# Fitting a nanobody to a plant Rho guanine nucleotide exchange factor

The surface this nanobody covers has two parts: a helical patch with a tyrosine among mostly smaller side chains, and a strand whose backbone is open to hydrogen bonding. It belongs to a Rho guanine nucleotide exchange factor from Thalictrum thalictroides.

Target sequence, possibly a single domain: MASFNVSIQESSDPAGKKPQKDSSKNAPLDGNVVFLVFCREDPVSEEELRDYLSSTYGDVVEEIVMEEIDILRQEQPLYARVTFRSQATVDAIMDGNERIQFVINGKHVWARIYIPRE

Starting nanobody: QVQLQESGGGLVQAGSSLRLACAATGSNAKKNAMGWYRQAPGKQRGMVAIIIGDTLIYYADSVKGRFTISRDNAKNTVYLQMNSLKPEDTATYYCHALVRSRIGGIVVHRLYWGQGTQVTVSS

Backbone model:
């Protein structure tokens, strides 16, 4: 099993602007959202994700939403949705693949374009 | 296995130009992204410029209009043309590349960093 280690730092506001997503009252599908799945034994924090994406691609992240967890049960998030500022960025990252794997601090993370249930 | 080697750094006066180069060796695998980061003493490493895929380019606001990133896929090399240099551009400049690999039918992206090249801009 190959393992690759990466650290990243995320910043908040970019040169780039917005956002089809922020017009969400009648928003179309979220082609700029990537769904990430973590290994149970190797949880990845929001900070690690931001650091990785920032170090890898620059200031391309609009929002990261981690799985909601029950803190009283000491659960760890096993997935996240990342909204990128541009669909062009997502298309370049995925490069025509349905799914890819990142290696973040030695932890393998699956990534695919998020398709809303409905 | 993949190695990134920077060149072109040095000591120059404000207003001068430099061109950095970074050659990737050790694999013919596709580079999904290539770019430049910099770190000044006491500061965090920050993005300067990056090419994602073949055509998507981002710049830090502080270098827009002065720096130009380009790549030569045939030579596996990324360049940073730095014009109108300012003392604030003094930093160690690091090349990075995101290398696409296929391992057991899985597409895996791995990030590599160069060792850095010093750019010092004196007033």
């Amino acid at each position: 099993m190959a393992s690759f280690n990466v650290s990243i730092q995320e910043s908040s506001d970019p040169a780039g602007k917005k956002p089809q997503k922020d017009s969400s009252k009648n928003a179309p599908l979220d082609g700029n959202v990537v769904f990430l799945v973590f290994c149970r034994e190797d949880p990845v924090s929001e900070e690690e994700l931001r650091d990785y994406l920032s170090s890898t691609y620059g200031d391309v992240v609009e929002e990261i939403v981690m799985e909601e967890i029950d803190i009283l049960r000491q659960e760890q998030p096993l997935y996240a949705r990342v909204t990128f500022r541009s669909q062009a960025t997502v298309d370049a990252i995925m490069d025509g693949n349905e799914r890819i794997q990142f290696v973040i601090n030695g932890k393998h993370v699956w990534a695919r374009i998020y398709i809303p249930r409905e | 296995q993949v190695q990134l080697q920077e060149s072109g750094g040095g000591l120059v006066q404000a207003g001068s130009s430099l061109r950095l180069a970074c050659a990737a060796t050790g694999s013919n695998a596709k580079k999904n992204a290539m770019g430049w980061y910099r770190q000044a003493p006491g500061k965090q490493r920050g993005m300067v410029a990056i090419i994602i895929g073949d055509t998507l380019i981002y710049y830090a606001d502080s270098v827009k209009g002065r720096f130009t990133i380009s790549r030569d896929n045939a030579k596996n090399t990324v360049y940073l043309q730095m014009n109108s240099l300012k003392p604030e551009d003094t930093a160690t400049y690091y090349c990075h590349a995101l290398v696409r690999s296929r391992i057991g039918g899985i597409v895996v992206h791995r990030l590599y960093w160069g060792q850095g090249t010093q750019v010092t801009v004196s007033s």

All structures and binding outcomes here are predictions, with no measurements behind them. Each trial mutates the parent, the best design so far. Numbering runs sequentially along each chain, and residues are the binder's unless marked as the target's.

## Trial 1: His109→Leu

What does leucine do at this position in the CDR3 loop?

Prediction: It ranks better and becomes the parent. Like histidine, it rests against target Ile100 and Phe102 and pairs its backbone with target Gln101, but it adds a backbone hydrogen bond to target Val103. A nonpolar side chain plausibly suits these greasy neighbours. Elsewhere, Asn32 switches its hydrogen bonding from target Ala92 to target Tyr57 and Ile93.

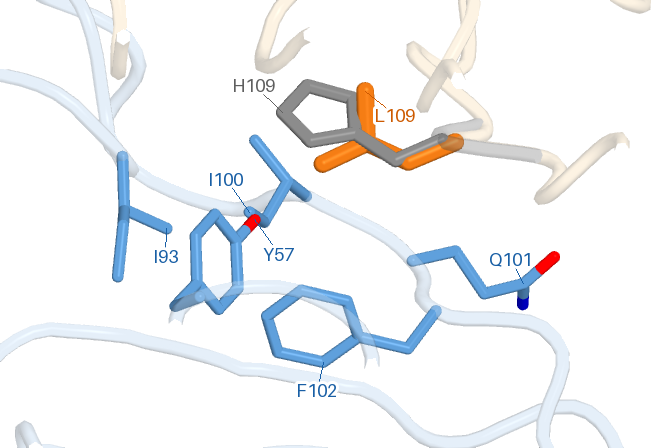
His109→Leu near target Ile100, Gln101 and Phe102, with the old side chain gray, the new one orange and target residues blue. Only one of the repeated predictions is pictured each time, with dashes for its possible hydrogen bonds; a bond that most other predictions lack is treated as absent in the text.

## Trial 2: Asn32→Leu

How does leucine fare in CDR1?

Prediction: It scores far below the parent. Leucine touches target Ile93 and Asp95 but cannot make asparagine's hydrogen bonds to target Tyr57 and the Ile93 backbone. This spot seems to need a polar partner.

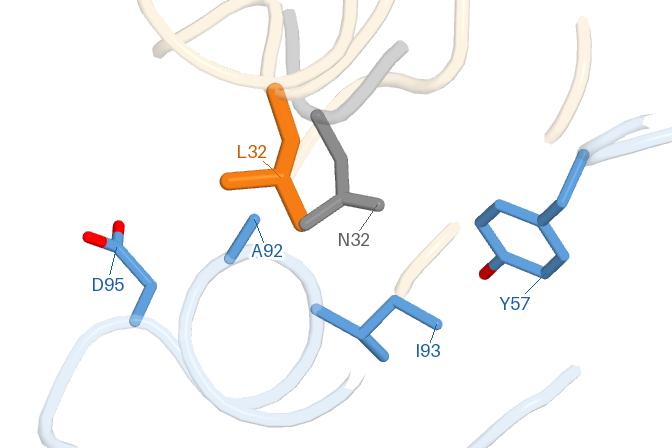
Asn32→Leu beside target Tyr57, Ile93 and Asp95.

## Trial 3: Ala33→Ser and Val108→Glu

What if CDR1 and CDR3 each gain a polar group?

Prediction: The pair ranks worse. Ser33 keeps alanine's contact with target Tyr57 and hydrogen-bonds to the target's Thr56 backbone. Position 108 leaves target Gln101 for target Val103 and a hydrogen bond with target His108. The new bonds may not repay the cost of shedding water.

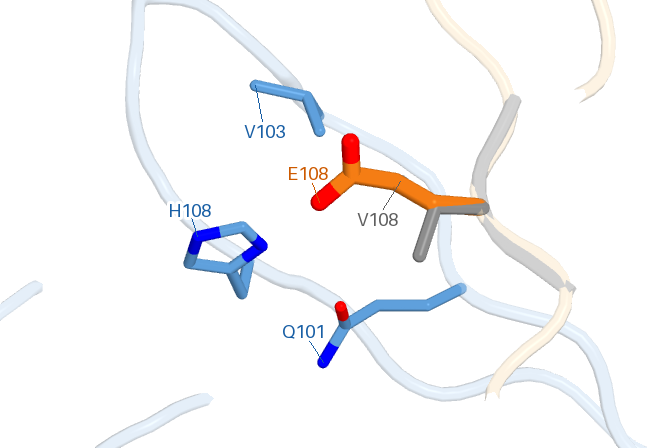
Val108→Glu with target Gln101, Val103 and His108.

## Trial 4: Leu98→Thr

Does a smaller residue matter here in CDR3?

Prediction: The ranking is about level, and the parent stays. Leucine leans on target Tyr57, while threonine only grazes target Thr56 and Tyr57. Contacts gained elsewhere may compensate.

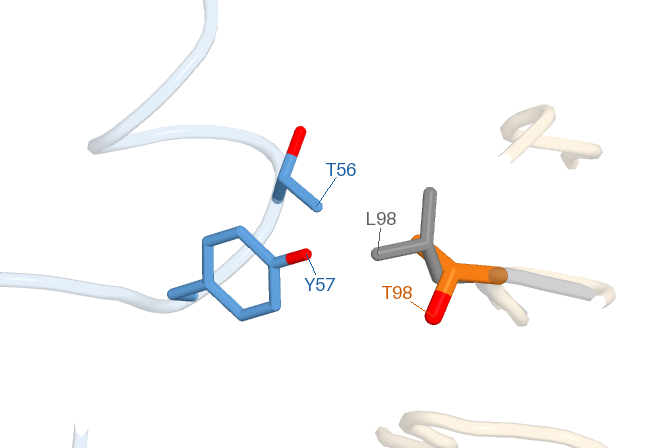
Leu98→Thr near target Thr56 and Tyr57, with the old binder overlaid on the new pose.

## Trial 5: Ala33→Pro and Leu109→Ile

What comes of proline in CDR1 and isoleucine in CDR3?

Prediction: A large loss. The parent's residues touch target Tyr57 and the target strand, respectively, but the mutant cannot be placed reliably, so its contacts offer no explanation.

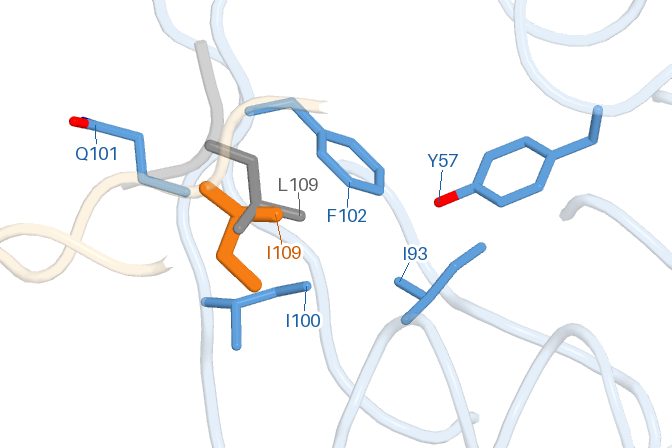
Leu109→Ile with target Ile100, Gln101 and Phe102.

## Trial 6: Ile52→Pro and Ile106→Thr

What happens when CDR2 and CDR3 each swap an isoleucine?

Prediction: The design comes out far behind. The positions still touch target Tyr57 and Trp110, respectively, but Lys30 loses its salt bridge to target Asp95 and Asn32 loses its hydrogen bonds. Proline might disturb neighbouring CDR1, though neither mutation is tested alone.

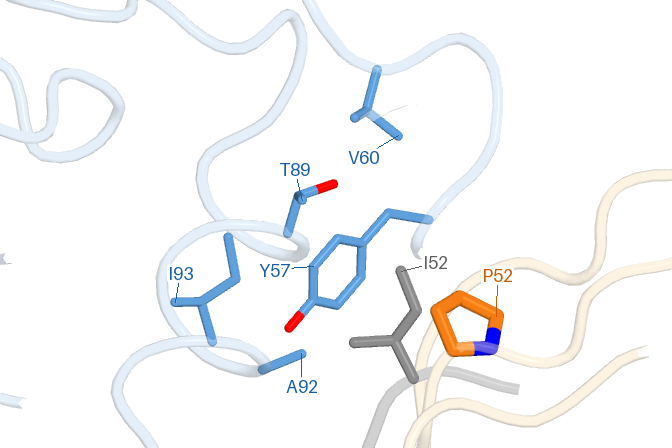
Ile52→Pro near target Tyr57, Thr89 and Ala92.

## Trial 7: Thr55→Gly

How does glycine affect CDR2?

Prediction: It ranks far worse. Neither residue touches the target consistently, so contacts do not explain this. Glycine's flexibility may loosen the loop.

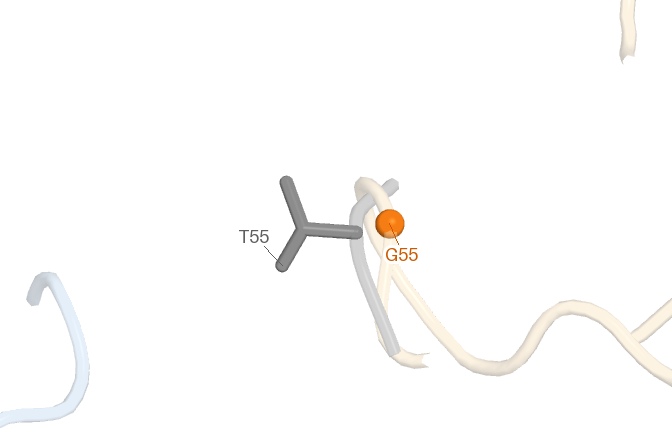
Thr55→Gly, with the old binder overlaid on the new pose and no target residue close enough to draw.

## Trial 8: Leu98→Ile and Arg102→Thr

What do two beta-branched residues, which fork near the backbone, do in CDR3?

Prediction: Binding is expected to be much weaker. Ile98 keeps the contact with target Tyr57 and adds target Thr56, while Thr102 loses arginine's faint touch on target Asn97. Leu109 also loses its backbone bond to target Val103, which may matter more.

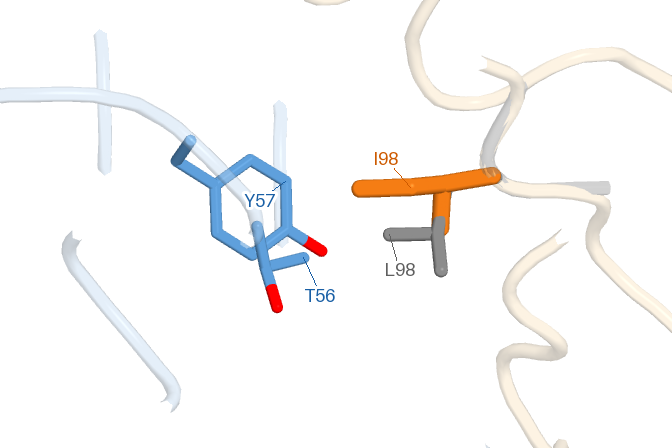
Leu98→Ile near target Thr56 and Tyr57, with the old binder overlaid on the new pose.

## Trial 9: Val99→Ile, Val107→Ile and Leu109→Pro

How does CDR3 respond to two isoleucines and a proline?

Prediction: The trio scores far below the parent. Position 99 still makes no lasting contact, and 107 lets go of target Ile100 and Gln101. Pro109 touches target Phe102 and Val103, but leucine's backbone bonds vanish. Proline lacks the backbone NH used in strand pairing, making it the likeliest cause.

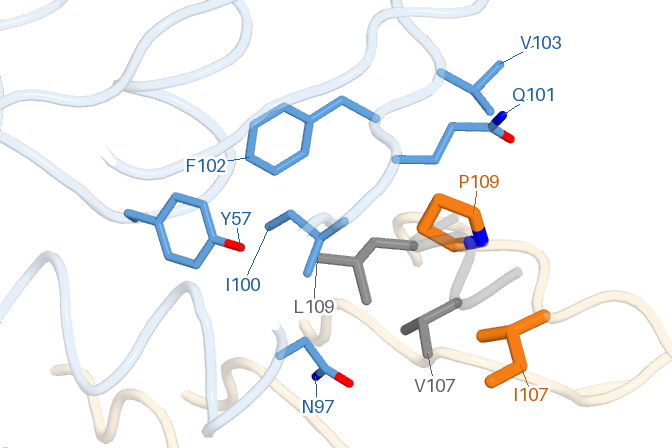
Leu109→Pro and Val107→Ile along target Ile100 to Val103.

## Trial 10: Arg102→Met, Leu109→Tyr and Leu111→Gly

What if bulk is redistributed along CDR3?

Prediction: The result is a large loss. In the parent, Arg102 brushes target Asn97, Leu109 lies on the target strand and Leu111 meets target Thr56. No dependable arrangement emerges for the mutant, leaving the cause open.

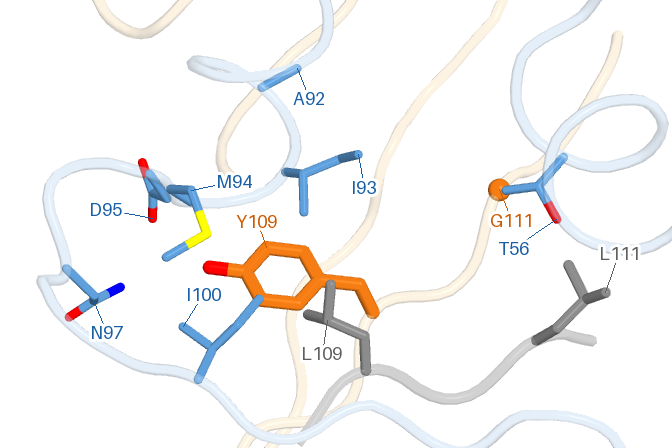
Leu109→Tyr and Leu111→Gly with target Thr56, Ile93 and Ile100.

## Trial 11: Leu56→Phe

How does an aromatic ring fare in CDR2?

Prediction: It ranks far worse. Leucine sits against target Ala88, whereas phenylalanine merely skims target Ser86 and Thr89. Lys30's salt bridge and Asn32's hydrogen bonds disappear, suggesting that the ring shifts the binder.

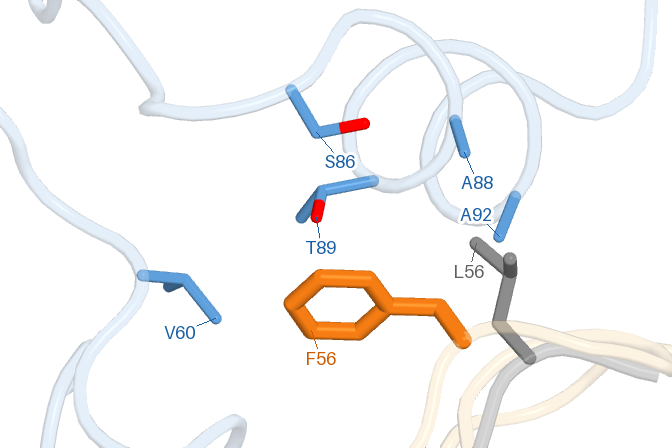
Leu56→Phe near target Ser86, Ala88 and Thr89.

## Trial 12: Ile52→Phe

What does phenylalanine do earlier in CDR2?

Prediction: It comes out far behind the parent. The ring keeps isoleucine's contact with target Tyr57 and reaches target Thr89 and Ala92, but Asn32 and Ala33 both lose that tyrosine. The extra bulk may crowd out CDR1.

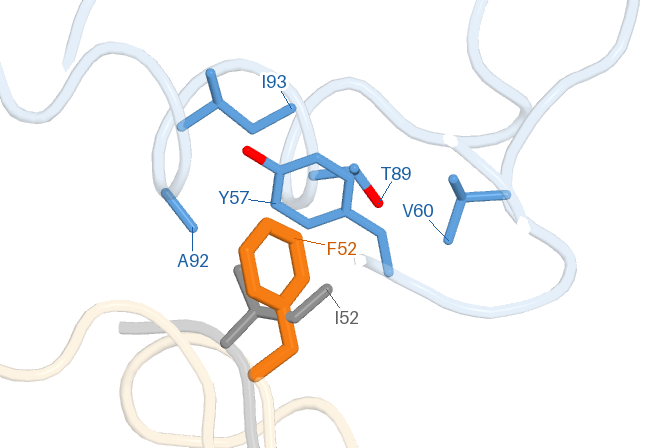
Ile52→Phe among target Tyr57, Thr89 and Ala92.

## Trial 13: Leu56→Lys, Tyr58→Phe and Val108→Asp

What follows from adding two charges and removing a hydroxyl?

Prediction: Modelled binding is much weaker. The nanobody docks differently: positions 56 and 58 leave target Ala88 and Thr89 for the target strand, and 108 trades target Gln101 for a salt bridge with target Arg40. Losing CDR2's nonpolar contact and hydrogen bond may undermine the original fit.

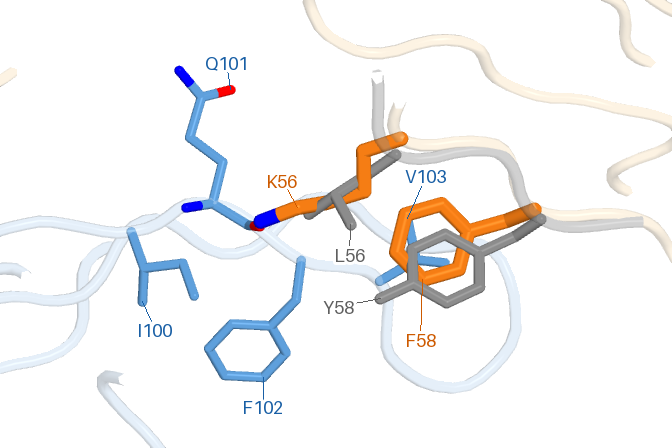
Leu56→Lys and Tyr58→Phe near target Ile100 to Val103, with the old binder overlaid on the new pose.

## Trial 14: Leu98→Asn and Val107→Ile

How do an amide and an extra carbon affect CDR3?

Prediction: The pair scores above the parent and is carried forward. Where leucine simply touches target Tyr57, Asn98 hydrogen-bonds to it and rests on target Thr56. Ile107 keeps valine's contacts with target Ile100 and Gln101. An amide plausibly suits the tyrosine hydroxyl, but either mutation could supply the gain.

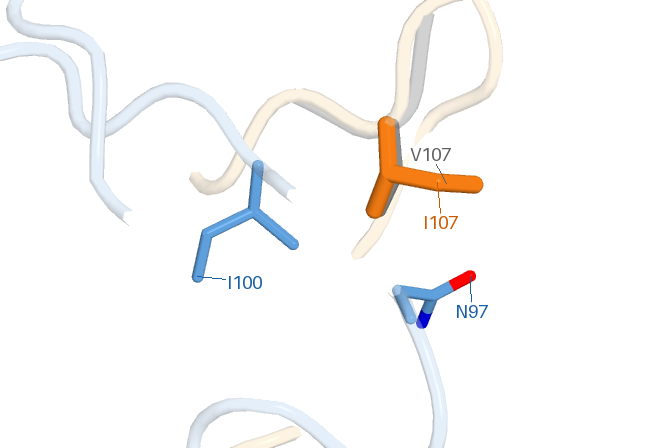
Val107→Ile beside target Asn97 and Ile100.

## Trial 15: Met34→Ser, Val108→Ile and Arg110→Glu

What about a smaller CDR1 residue, with added bulk and a charge reversal in CDR3?

Prediction: Together they come out ahead and are kept. Ile108 settles against target His108, replacing valine's glancing contacts with target Gln101 and Val103. Position 110 still touches target Val103, and 34 remains without a stable contact. Asn98 gains a hydrogen bond to target Tyr52. Snugger packing may help, but no single mutation can be credited.

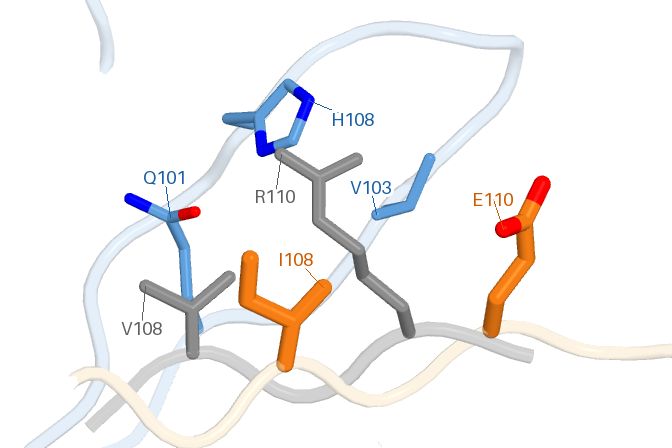
Val108→Ile and Arg110→Glu with target Gln101, Val103 and His108.

## The resulting design

The best design carries Met34→Ser, Leu98→Asn, Val107→Ile, Val108→Ile, His109→Leu and Arg110→Glu. It ranks far better than the start, with a confidently predicted interface.

Final sequence: QVQLQESGGGLVQAGSSLRLACAATGSNAKKNASGWYRQAPGKQRGMVAIIIGDTLIYYADSVKGRFTISRDNAKNTVYLQMNSLKPEDTATYYCHANVRSRIGGIIILELYWGQGTQVTVSS

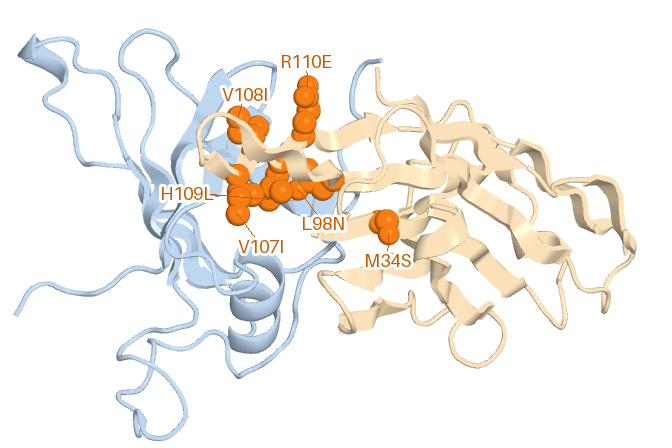
The whole complex, with the target pale blue, the binder pale orange and mutated side chains as orange spheres.

## What this target wants

Along the target strand, the predictions favor backbone pairing through binder positions 107 and 109, within an aliphatic run: isoleucines at 106 to 108, then leucine.

Around target Thr56 and Tyr57, they favor hydrogen bonds from Asn32, His96 and Asn98, surrounded by nonpolar Ala33, Ile50, Ile52 and Leu111. Framework Tyr37 bonds to the nearby target backbone, Leu56 and Tyr58 hold the target helix at Ala88 and Thr89, and Lys30 offers a positive charge to target Asp95.

They disfavor leucine at 32, phenylalanine at 52 or 56, and glycine at 55. Prolines at 33, 52 and 109 also look risky, though each appears only alongside other mutations.